# Editing a minibinder against a Hyphomicrobiales globin

The target is a globin domain-containing protein from Hyphomicrobiales.

Target sequence: MTEDDIALVRESFAQLNRRRTETAVLFYGRLFEIAPETRALFKDDLAIQRAALMEFLAVVMATLRDPRGLKILLRKLGRSHRGYGVADRHYDQVGEALLWTLRTSLGEGFGPQMERVWTTLYAEIASTMMTADLEA

Starting binder: DEELREAARAAYARLRASDDEAIRELLEVFSEGAITFLLRVFPDEDVGERVARYAREYYETFRRARR

Modelled complex:
């Protein structure tokens, strides 16, 4: 990611974080709409789940310039998720819900460049998590 | 895991008491939960030092953005 790409995602995330409860409601609402079976993967209290989404994204935003640290973090998370039955298609559904949430929350502020950068970032996150065991 | 949460709480309290503007700005998006997560992933490293490094780099993003 370029420095401009990092600034773009960090700034848009800061906007989402100022409305973090609303952001999480949008995300989980959309995810469960397009993939109802994923509800079983999130058995915790919805308030806890909402905090976990925003905290995960915050950690990612903080580590964008530490690619080795981010890779370690994502590999450990991916191994844990596979143990809970998370499948490859679930990562695609999460990505769709996340991008929809960004577009819905940011409106006109969510242009083609921002969409490309978030799409690329999420694709790297998902790829790293899905391939965690292959490198262990 | 009570030990992990207690360590995170202590680290969060120390960071929250910091007068470093970069750390305070990162803590607008970080919570004890985020620090617990970092401790779980990076158990061999001082989490306070890791957070401080991330905070300074994170803060530079917003300084440039204000141009």
């Amino acid at each position: 990611m370029t420095e401009d790409d990092i600034a773009l995602v960090r700034e848009s995330f800061a906007q989402l974080n100022r409305r973090r409860t609303e952001t999480a409601v949008l995300f989980y609402g959309r995810l469960f709409e397009i993939a109802p079976e994923t509800r079983a993967l999130f058995k915790d209290d919805l308030a806890i789940q909402r905090a976990a989404l925003m905290e995960f994204l915050a950690v990612v935003m903080a580590t964008l310039r530490d690619p080795r640290g981010l890779k370690i973090l994502l590999r450990k998370l991916g191994r844990s998720h596979r143990g809970y039955g998370v499948a490859d298609r679930h990562y695609d559904q999460v990505g769709e819900a996340l991008l929809w949430t960004l577009r819905t929350s940011l409106g006109e502020g969510f242009g083609p460049q921002m969409e490309r950068v978030w799409t690329t970032l999420y694709a790297e996150i998902a790829s790293t998590m899905m391939t965690a065991d292959l490198e262990a | 895991d009570e030990e992990l949460r207690e360590a995170a709480r202590a680290a969060y309290a120390r960071l929250r008491a910091s007068d470093d503007e970069a750390i305070r700005e990162l803590l607008e998006v970080f919570s004890e939960g985020a620090i617990t997560f970092l401790l779980r992933v990076f158990p061999d490293e001082d989490v306070g030092e890791r957070v401080a490094r991330y905070a300074r780099e994170y803060y530079e993003t917003f300084r440039r953005a204000r141009r």

Every structure and outcome described here is computed rather than measured.

## Step 1: p.Ser31Asp

Ser31, in a binder loop, hydrogen-bonds to the target's Glu55. What happens when it becomes a negatively charged aspartate?

Prediction: Computed binding stays about level, and the starting design remains the parent, the best design so far. Asp31 forms a salt bridge with the target's Arg20 but lies against the like-charged Glu55, and the binder's Val29 loses contact with target Ala58. The gain and the costs may cancel.

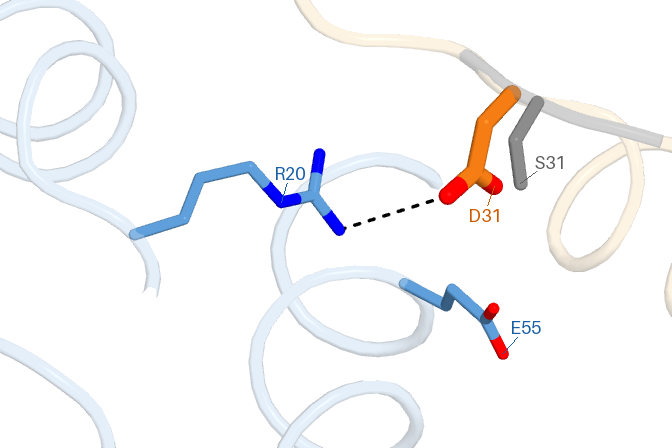
The p.Ser31Asp edit beside target Arg20 and Glu55, with the old side chain gray, the new one orange and target residues blue. Here and below, any dashes link polar atoms that lie close in one sampled model; the description keeps to bonds found in a majority of the models.

## Step 2: p.Arg40Gln

In the binder's third helix, Arg40 only grazes the target's Lys76. Does trading its positive charge for neutral glutamine matter?

Prediction: Predicted affinity hardly moves, so the parent stays. Gln40 makes a backbone hydrogen bond with Lys76, but this position seems too peripheral to have much influence.

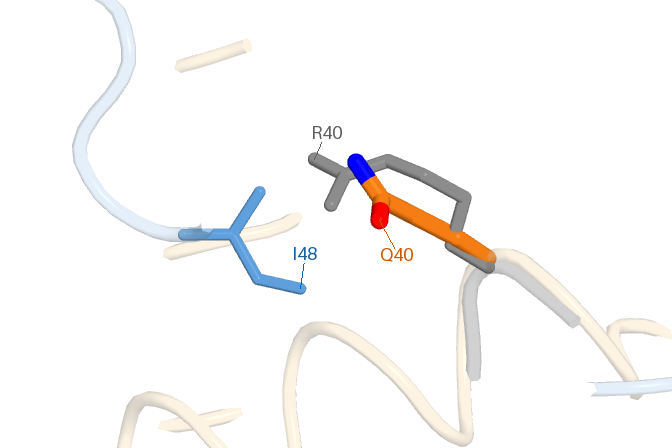
The p.Arg40Gln edit, shown with target Ile48.

## Step 3: p.Ala34Tyr

Ala34, also in the binder's third helix, lightly touches the target's Glu55 and Val59. What would a large aromatic tyrosine do here?

Prediction: The edit is expected to hurt badly and is dropped. No reliable bound arrangement emerges for the variant. Alanine's light contact probably does not signal spare room, and a tyrosine ring may keep the two surfaces from meeting.

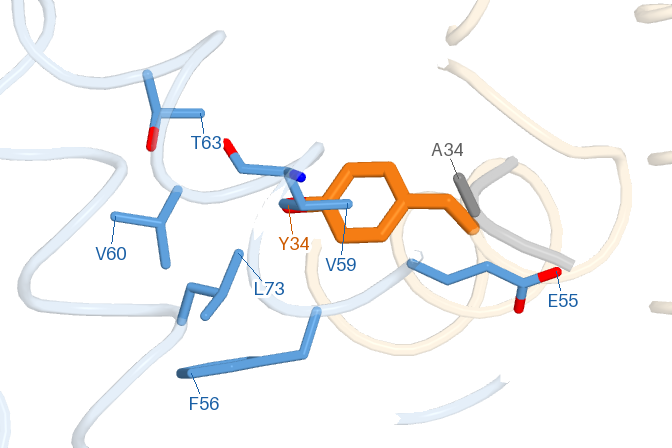
The p.Ala34Tyr variant laid onto the parent's pose, among target Glu55, Phe56, Val59, Val60, Thr63 and Leu73.

## Step 4: p.Phe42Asn

From the loop after the binder's third helix, Phe42 rests on the target's Gly69 and Ile72. How does the small, polar asparagine compare?

Prediction: Computed binding goes down steeply, and the parent is kept. The variant cannot be placed on the target with confidence. Glycine has no side chain and leaves a surface that a flat ring can cover, which asparagine is probably too small to do.

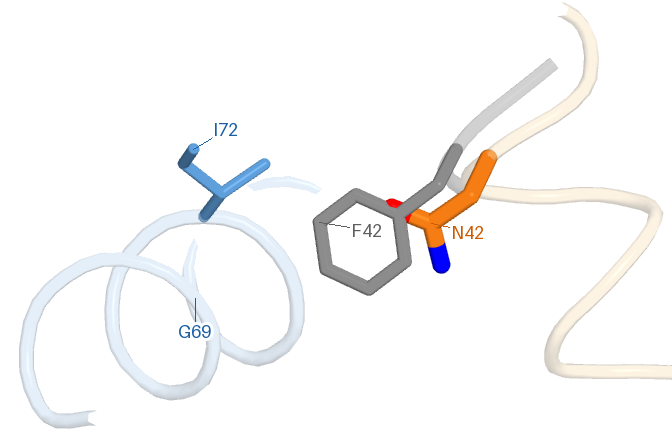
The p.Phe42Asn variant laid onto the parent's pose, next to target Gly69 and Ile72.

## Step 5: p.Phe62Ile

Phe62, in the binder's fourth helix, lies against the target's Arg10 and Glu11. What follows if branched isoleucine replaces the ring?

Prediction: Predicted affinity increases, and this variant becomes the parent. Ile62 itself only brushes those residues. Elsewhere, the binder's Val29 trades target Ala58 for Ala14, its Phe37 reaches target Phe56, and its Thr61 reaches target Ile6. Removing a bulky ring may let the binder settle more comfortably.

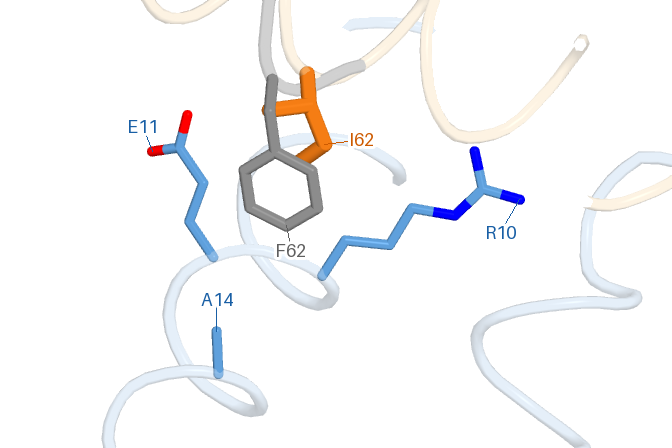
The p.Phe62Ile edit near target Arg10, Glu11 and Ala14.

## Step 6: p.Phe30Leu

The binder's loop residue Phe30 covers the target's Ala58, Val59 and Ala62. How does leucine, still hydrophobic but smaller, fare on this patch?

Prediction: The modelled interaction gets stronger, so Leu30 joins Ile62 in the parent. Leucine keeps the contacts with Ala58 and Val59, while the binder's Leu26 now meets target Ala62. These short target side chains plausibly fit better against a compact aliphatic group than against a rigid ring.

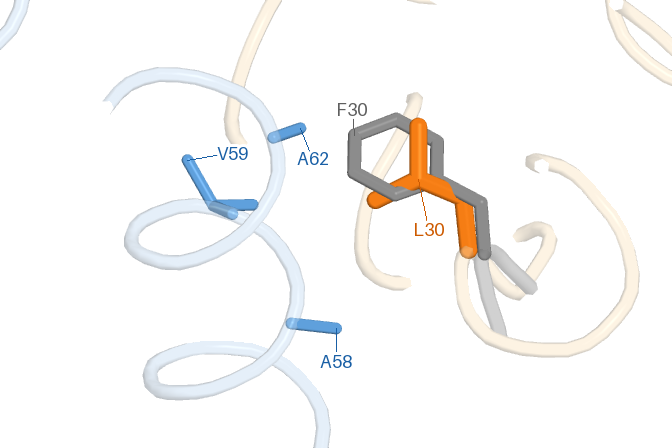
The p.Phe30Leu edit facing target Ala58, Val59 and Ala62.

## Step 7: p.Glu57Gln

Glu57, in the binder's fourth helix, forms salt bridges with the target's Arg10 and Arg65 and also leans on Arg65. What does glutamine, similar in shape but uncharged, change?

Prediction: This edit is expected to reduce affinity and is not kept. Gln57 still lies against Arg65 and makes a backbone hydrogen bond with Arg10, but the salt bridges are gone. The binder's Leu38 also loses target Val59. Because the side chain's shape is nearly preserved, the missing charge is the likely cause.

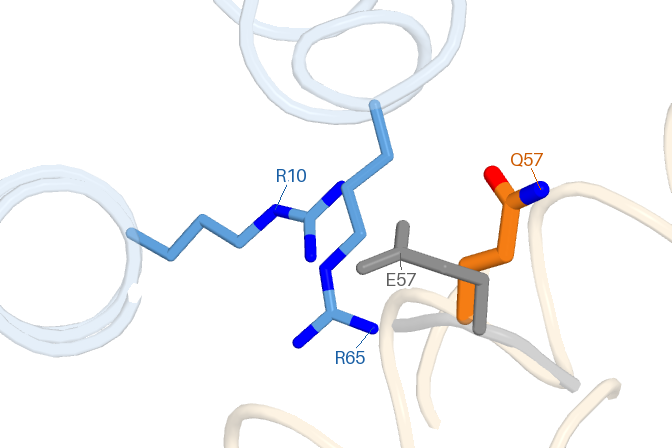
The p.Glu57Gln edit with target Arg10 and Arg65.

## Step 8: p.Glu57Ala

The parent's Glu57 still pairs with the target's Arg10 and Arg65. What if it is cut back to alanine, which favors helices?

Prediction: Predicted affinity decreases sharply, and Glu57 stays. No dependable complex is modelled. Alanine gives up the reach and polar group that glutamine retains, as well as the charge, which would explain the larger loss.

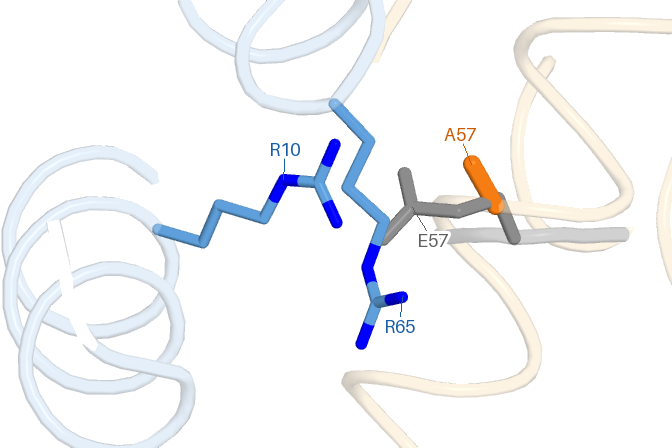
The p.Glu57Ala edit, shown with target Arg10 and Arg65.

## Step 9: p.Tyr58Glu

Next along the binder's helix, Tyr58 rests against the target's Arg10. How does a glutamate do beside that positive side chain?

Prediction: The modelled interaction gets much weaker, leaving the parent unchanged. The variant has no convincing position on the target. An opposite charge apparently cannot replace the broad surface of the ring, which may also support the binder's own fold.

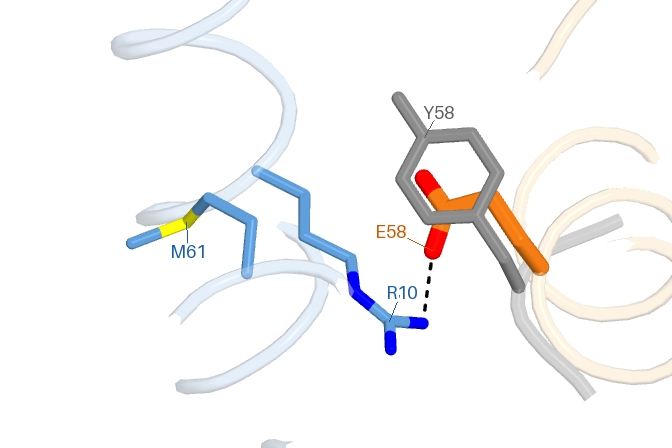
The p.Tyr58Glu edit near target Arg10 and Met61.

## Step 10: p.Pro43Leu

Pro43, in the binder's loop just after Phe42, makes only glancing contact with the target's Lys76. What comes of putting leucine there?

Prediction: Computed binding goes down a long way, and proline is retained. The variant's placement is too uncertain to read contacts from, and proline's slight touch does not explain the loss. Its ring restricts the backbone, so it may hold the loop that positions the binder's Val41 and Phe42.

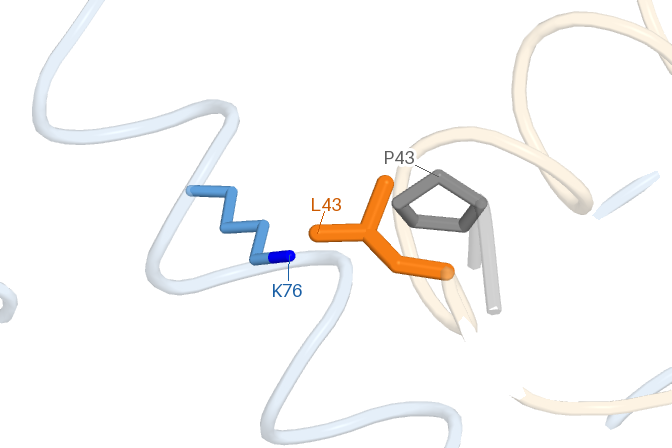
The p.Pro43Leu edit beside target Lys76.

## Step 11: p.Phe37Leu

In the binder's third helix, Phe37 sits against the target's Val59, Leu73 and Leu77. What is the effect of leucine in this hydrophobic cluster?

Prediction: The edit is expected to enhance affinity and enters the parent alongside Leu30 and Ile62. Leu37 keeps Val59 and Leu73 but no longer reaches Leu77. No new contact accounts for the gain, though a smaller, more adaptable side chain may fit with less strain.

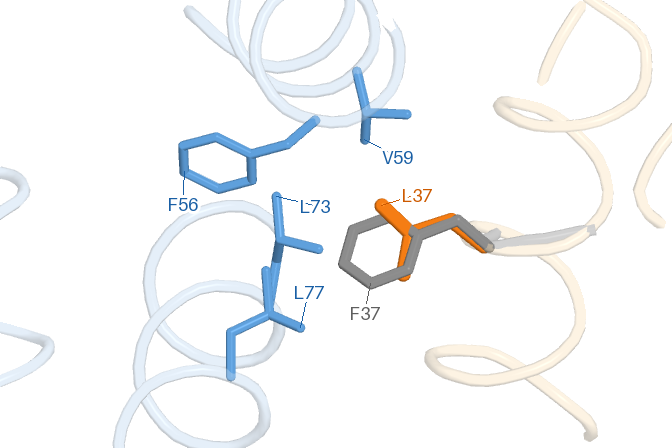
The p.Phe37Leu edit among target Phe56, Val59, Leu73 and Leu77.

## Step 12: p.Tyr54Asn

Tyr54, in the binder's fourth helix, lies across the target's Ala62, Thr63 and Asp66 and hydrogen-bonds to Asp66. What happens with the much shorter asparagine?

Prediction: The modelled interaction is about as strong as before, and the parent keeps Tyr54. Asn54 gives up tyrosine's contacts and instead hydrogen-bonds to the backbone of target Ala62. That bond may compensate, or the ring may contribute less than its contacts suggest.

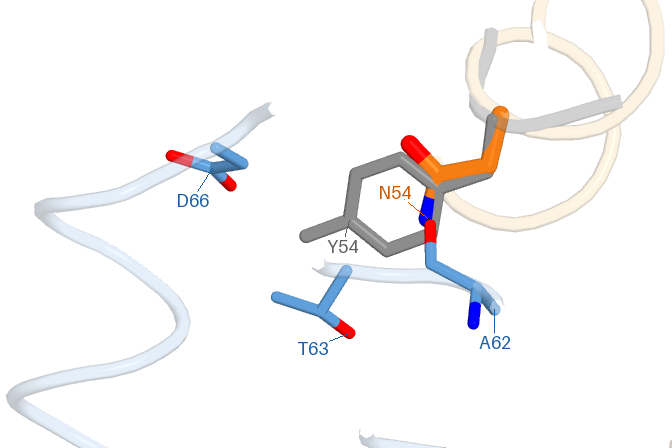
The p.Tyr54Asn edit with target Ala62, Thr63 and Asp66.

## Step 13: p.Val29Tyr

Val29, in the binder's second helix, nestles against the target's Phe13, Ala14 and Asn17. How does tyrosine perform next to that target phenylalanine?

Prediction: A large drop in affinity is expected, so Val29 stays. Tyr29 touches the same residues, but the interface shifts around it. The binder's Tyr58 gains target Met61 and Ala62, while its Leu26, Thr61 and Ile62 lose target Ala62, Ile6 and Arg10, respectively. The larger side chain probably pushes the binder out of its preferred position.

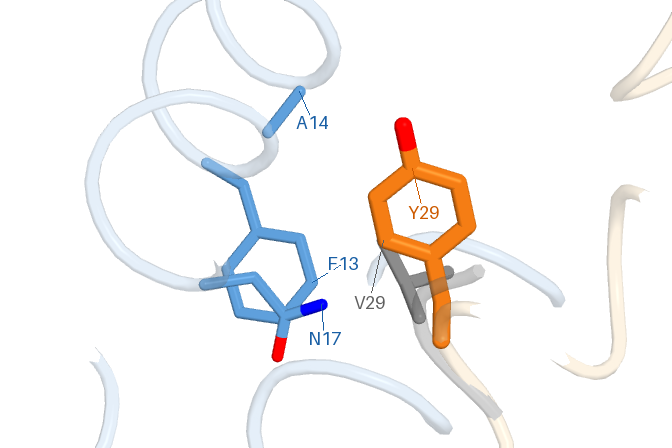
The p.Val29Tyr edit against target Phe13, Ala14 and Asn17.

## Step 14: p.Ala65Arg

Near the end of the binder's fourth helix, Ala65 just skims the target's Ala7 and Glu11. What difference does a long, positive arginine make?

Prediction: Computed binding is essentially unchanged, and the edit is not carried forward. Arg65 of the binder lies against both residues and forms a salt bridge with Glu11, but the binder's Ile62 loses target Arg10 and Glu11. The new contacts may simply replace the old, and exposed salt bridges often add little.

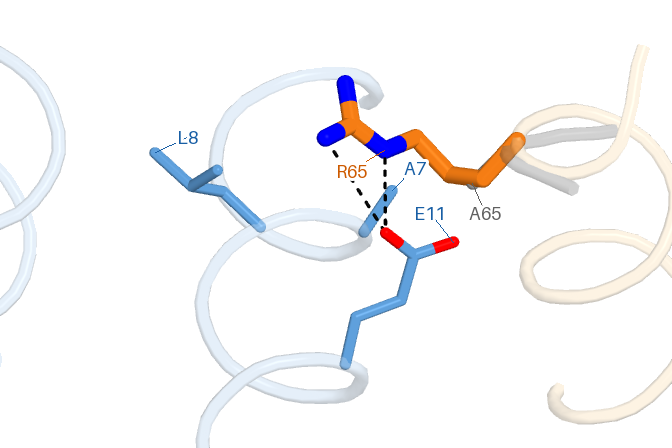
The p.Ala65Arg edit near target Ala7, Leu8 and Glu11.

## Step 15: p.Tyr54Trp

The parent's Tyr54 still covers the target's Ala62, Thr63 and Asp66, with a hydrogen bond to Asp66. How does the larger ring system of tryptophan compare?

Prediction: Predicted affinity decreases, and tyrosine remains. Trp54 touches the same residues and also hydrogen-bonds to Asp66, so the contacts leave the loss unexplained. Since asparagine is tolerated, this site may accept less bulk more readily than extra bulk.

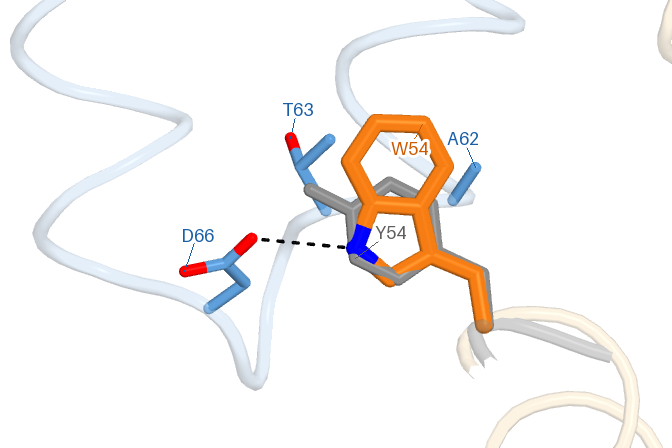
The p.Tyr54Trp edit over target Ala62, Thr63 and Asp66.

## Step 16: p.Arg66Asn

Arg66, at the end of the binder's fourth helix, forms a salt bridge with the target's Glu11 but sits near its positively charged Arg18. What does neutral asparagine do here?

Prediction: The edit is expected neither to help nor to hurt appreciably, so the parent stands. Asn66 makes no lasting contact with the target, and the binder's Ile62 loses target Arg10. Removing an attraction and a repulsion together plausibly balances out.

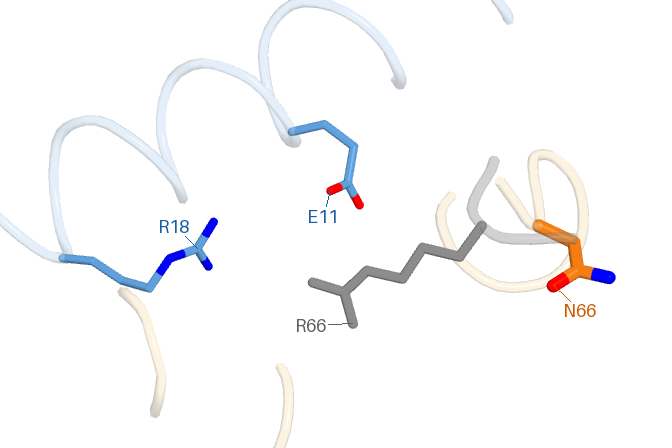
The p.Arg66Asn edit with target Glu11 and Arg18.

## Step 17: p.Phe42His

The binder's Phe42 still rests on the target's Gly69 and Ile72. What happens with histidine, which is both aromatic and polar?

Prediction: Predicted affinity holds roughly steady, and the parent keeps Phe42. His42 lies on the same target residues. Set beside the heavy predicted loss with asparagine, this suggests that a flat ring matters more here than strong hydrophobicity.

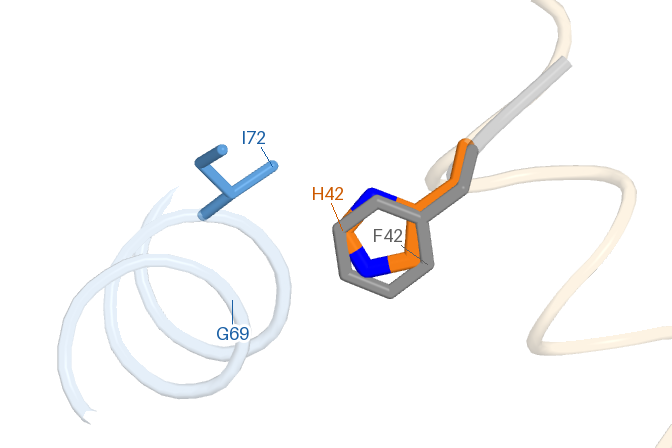
The p.Phe42His edit against target Gly69 and Ile72.

## Step 18: p.Ile62Val

In the current parent, Ile62 lies against the target's Arg10 and Glu11. What does shortening it by one carbon to valine do?

Prediction: Computed binding barely changes, and Ile62 is kept. Val62 has no persistent contact with the target. The earlier gain at this position therefore probably comes from removing phenylalanine's bulk more than from anything isoleucine touches.

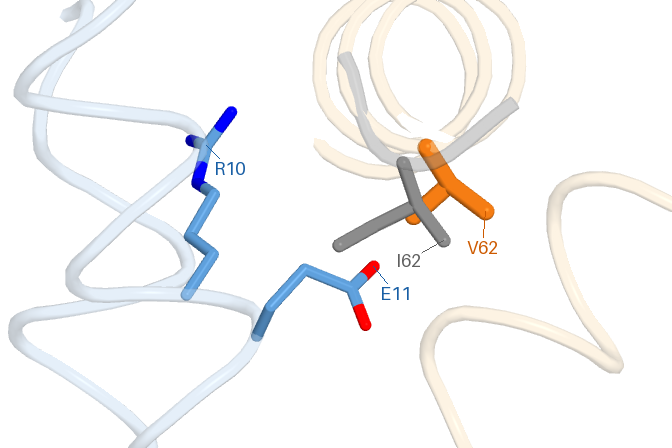
The p.Ile62Val edit beside target Arg10 and Glu11.

## What this target wants from a binder

The best design overall is the one from step 11, carrying p.Phe30Leu, p.Phe37Leu and p.Phe62Ile. Its interface is modelled with confidence, and its predicted affinity is far higher than that of the starting design.

Final binder: DEELREAARAAYARLRASDDEAIRELLEVLSEGAITLLLRVFPDEDVGERVARYAREYYETIRRARR

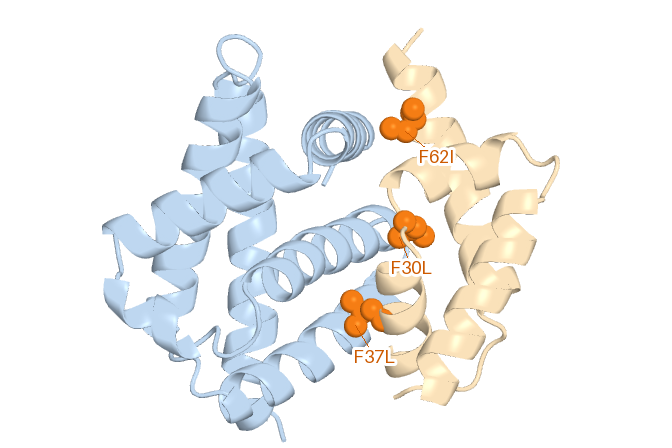
The whole final complex, with the target pale blue, the binder pale orange and the side chains that differ from the start as orange spheres.

The predictions favor compact hydrophobic side chains across the middle of the interface. Leucine suits binder position 30, over the target's Ala58, Val59 and Ala62, and position 37, against its Val59 and Leu73. Isoleucine or valine suits position 62. The binder's Val29 and Ala34 are best left small, since tyrosine at either brings a large predicted loss.

Rings are favored in particular places: phenylalanine or histidine at binder position 42, over the target's Gly69 and Ile72, and tyrosine at position 58, against its Arg10. The binder's Pro43 is also worth keeping, probably for the shape of its loop. Position 54 accepts tyrosine or asparagine, while tryptophan is expected to hurt.

The charge with the clearest predicted value is the binder's Glu57, paired with the target's Arg10 and Arg65. The charge changes tried at binder positions 31, 40, 65 and 66 make little computed difference. Overall, the predictions favor keeping that glutamate, the rings at 42 and 58 and the loop proline, while avoiding extra bulk where the surfaces already meet.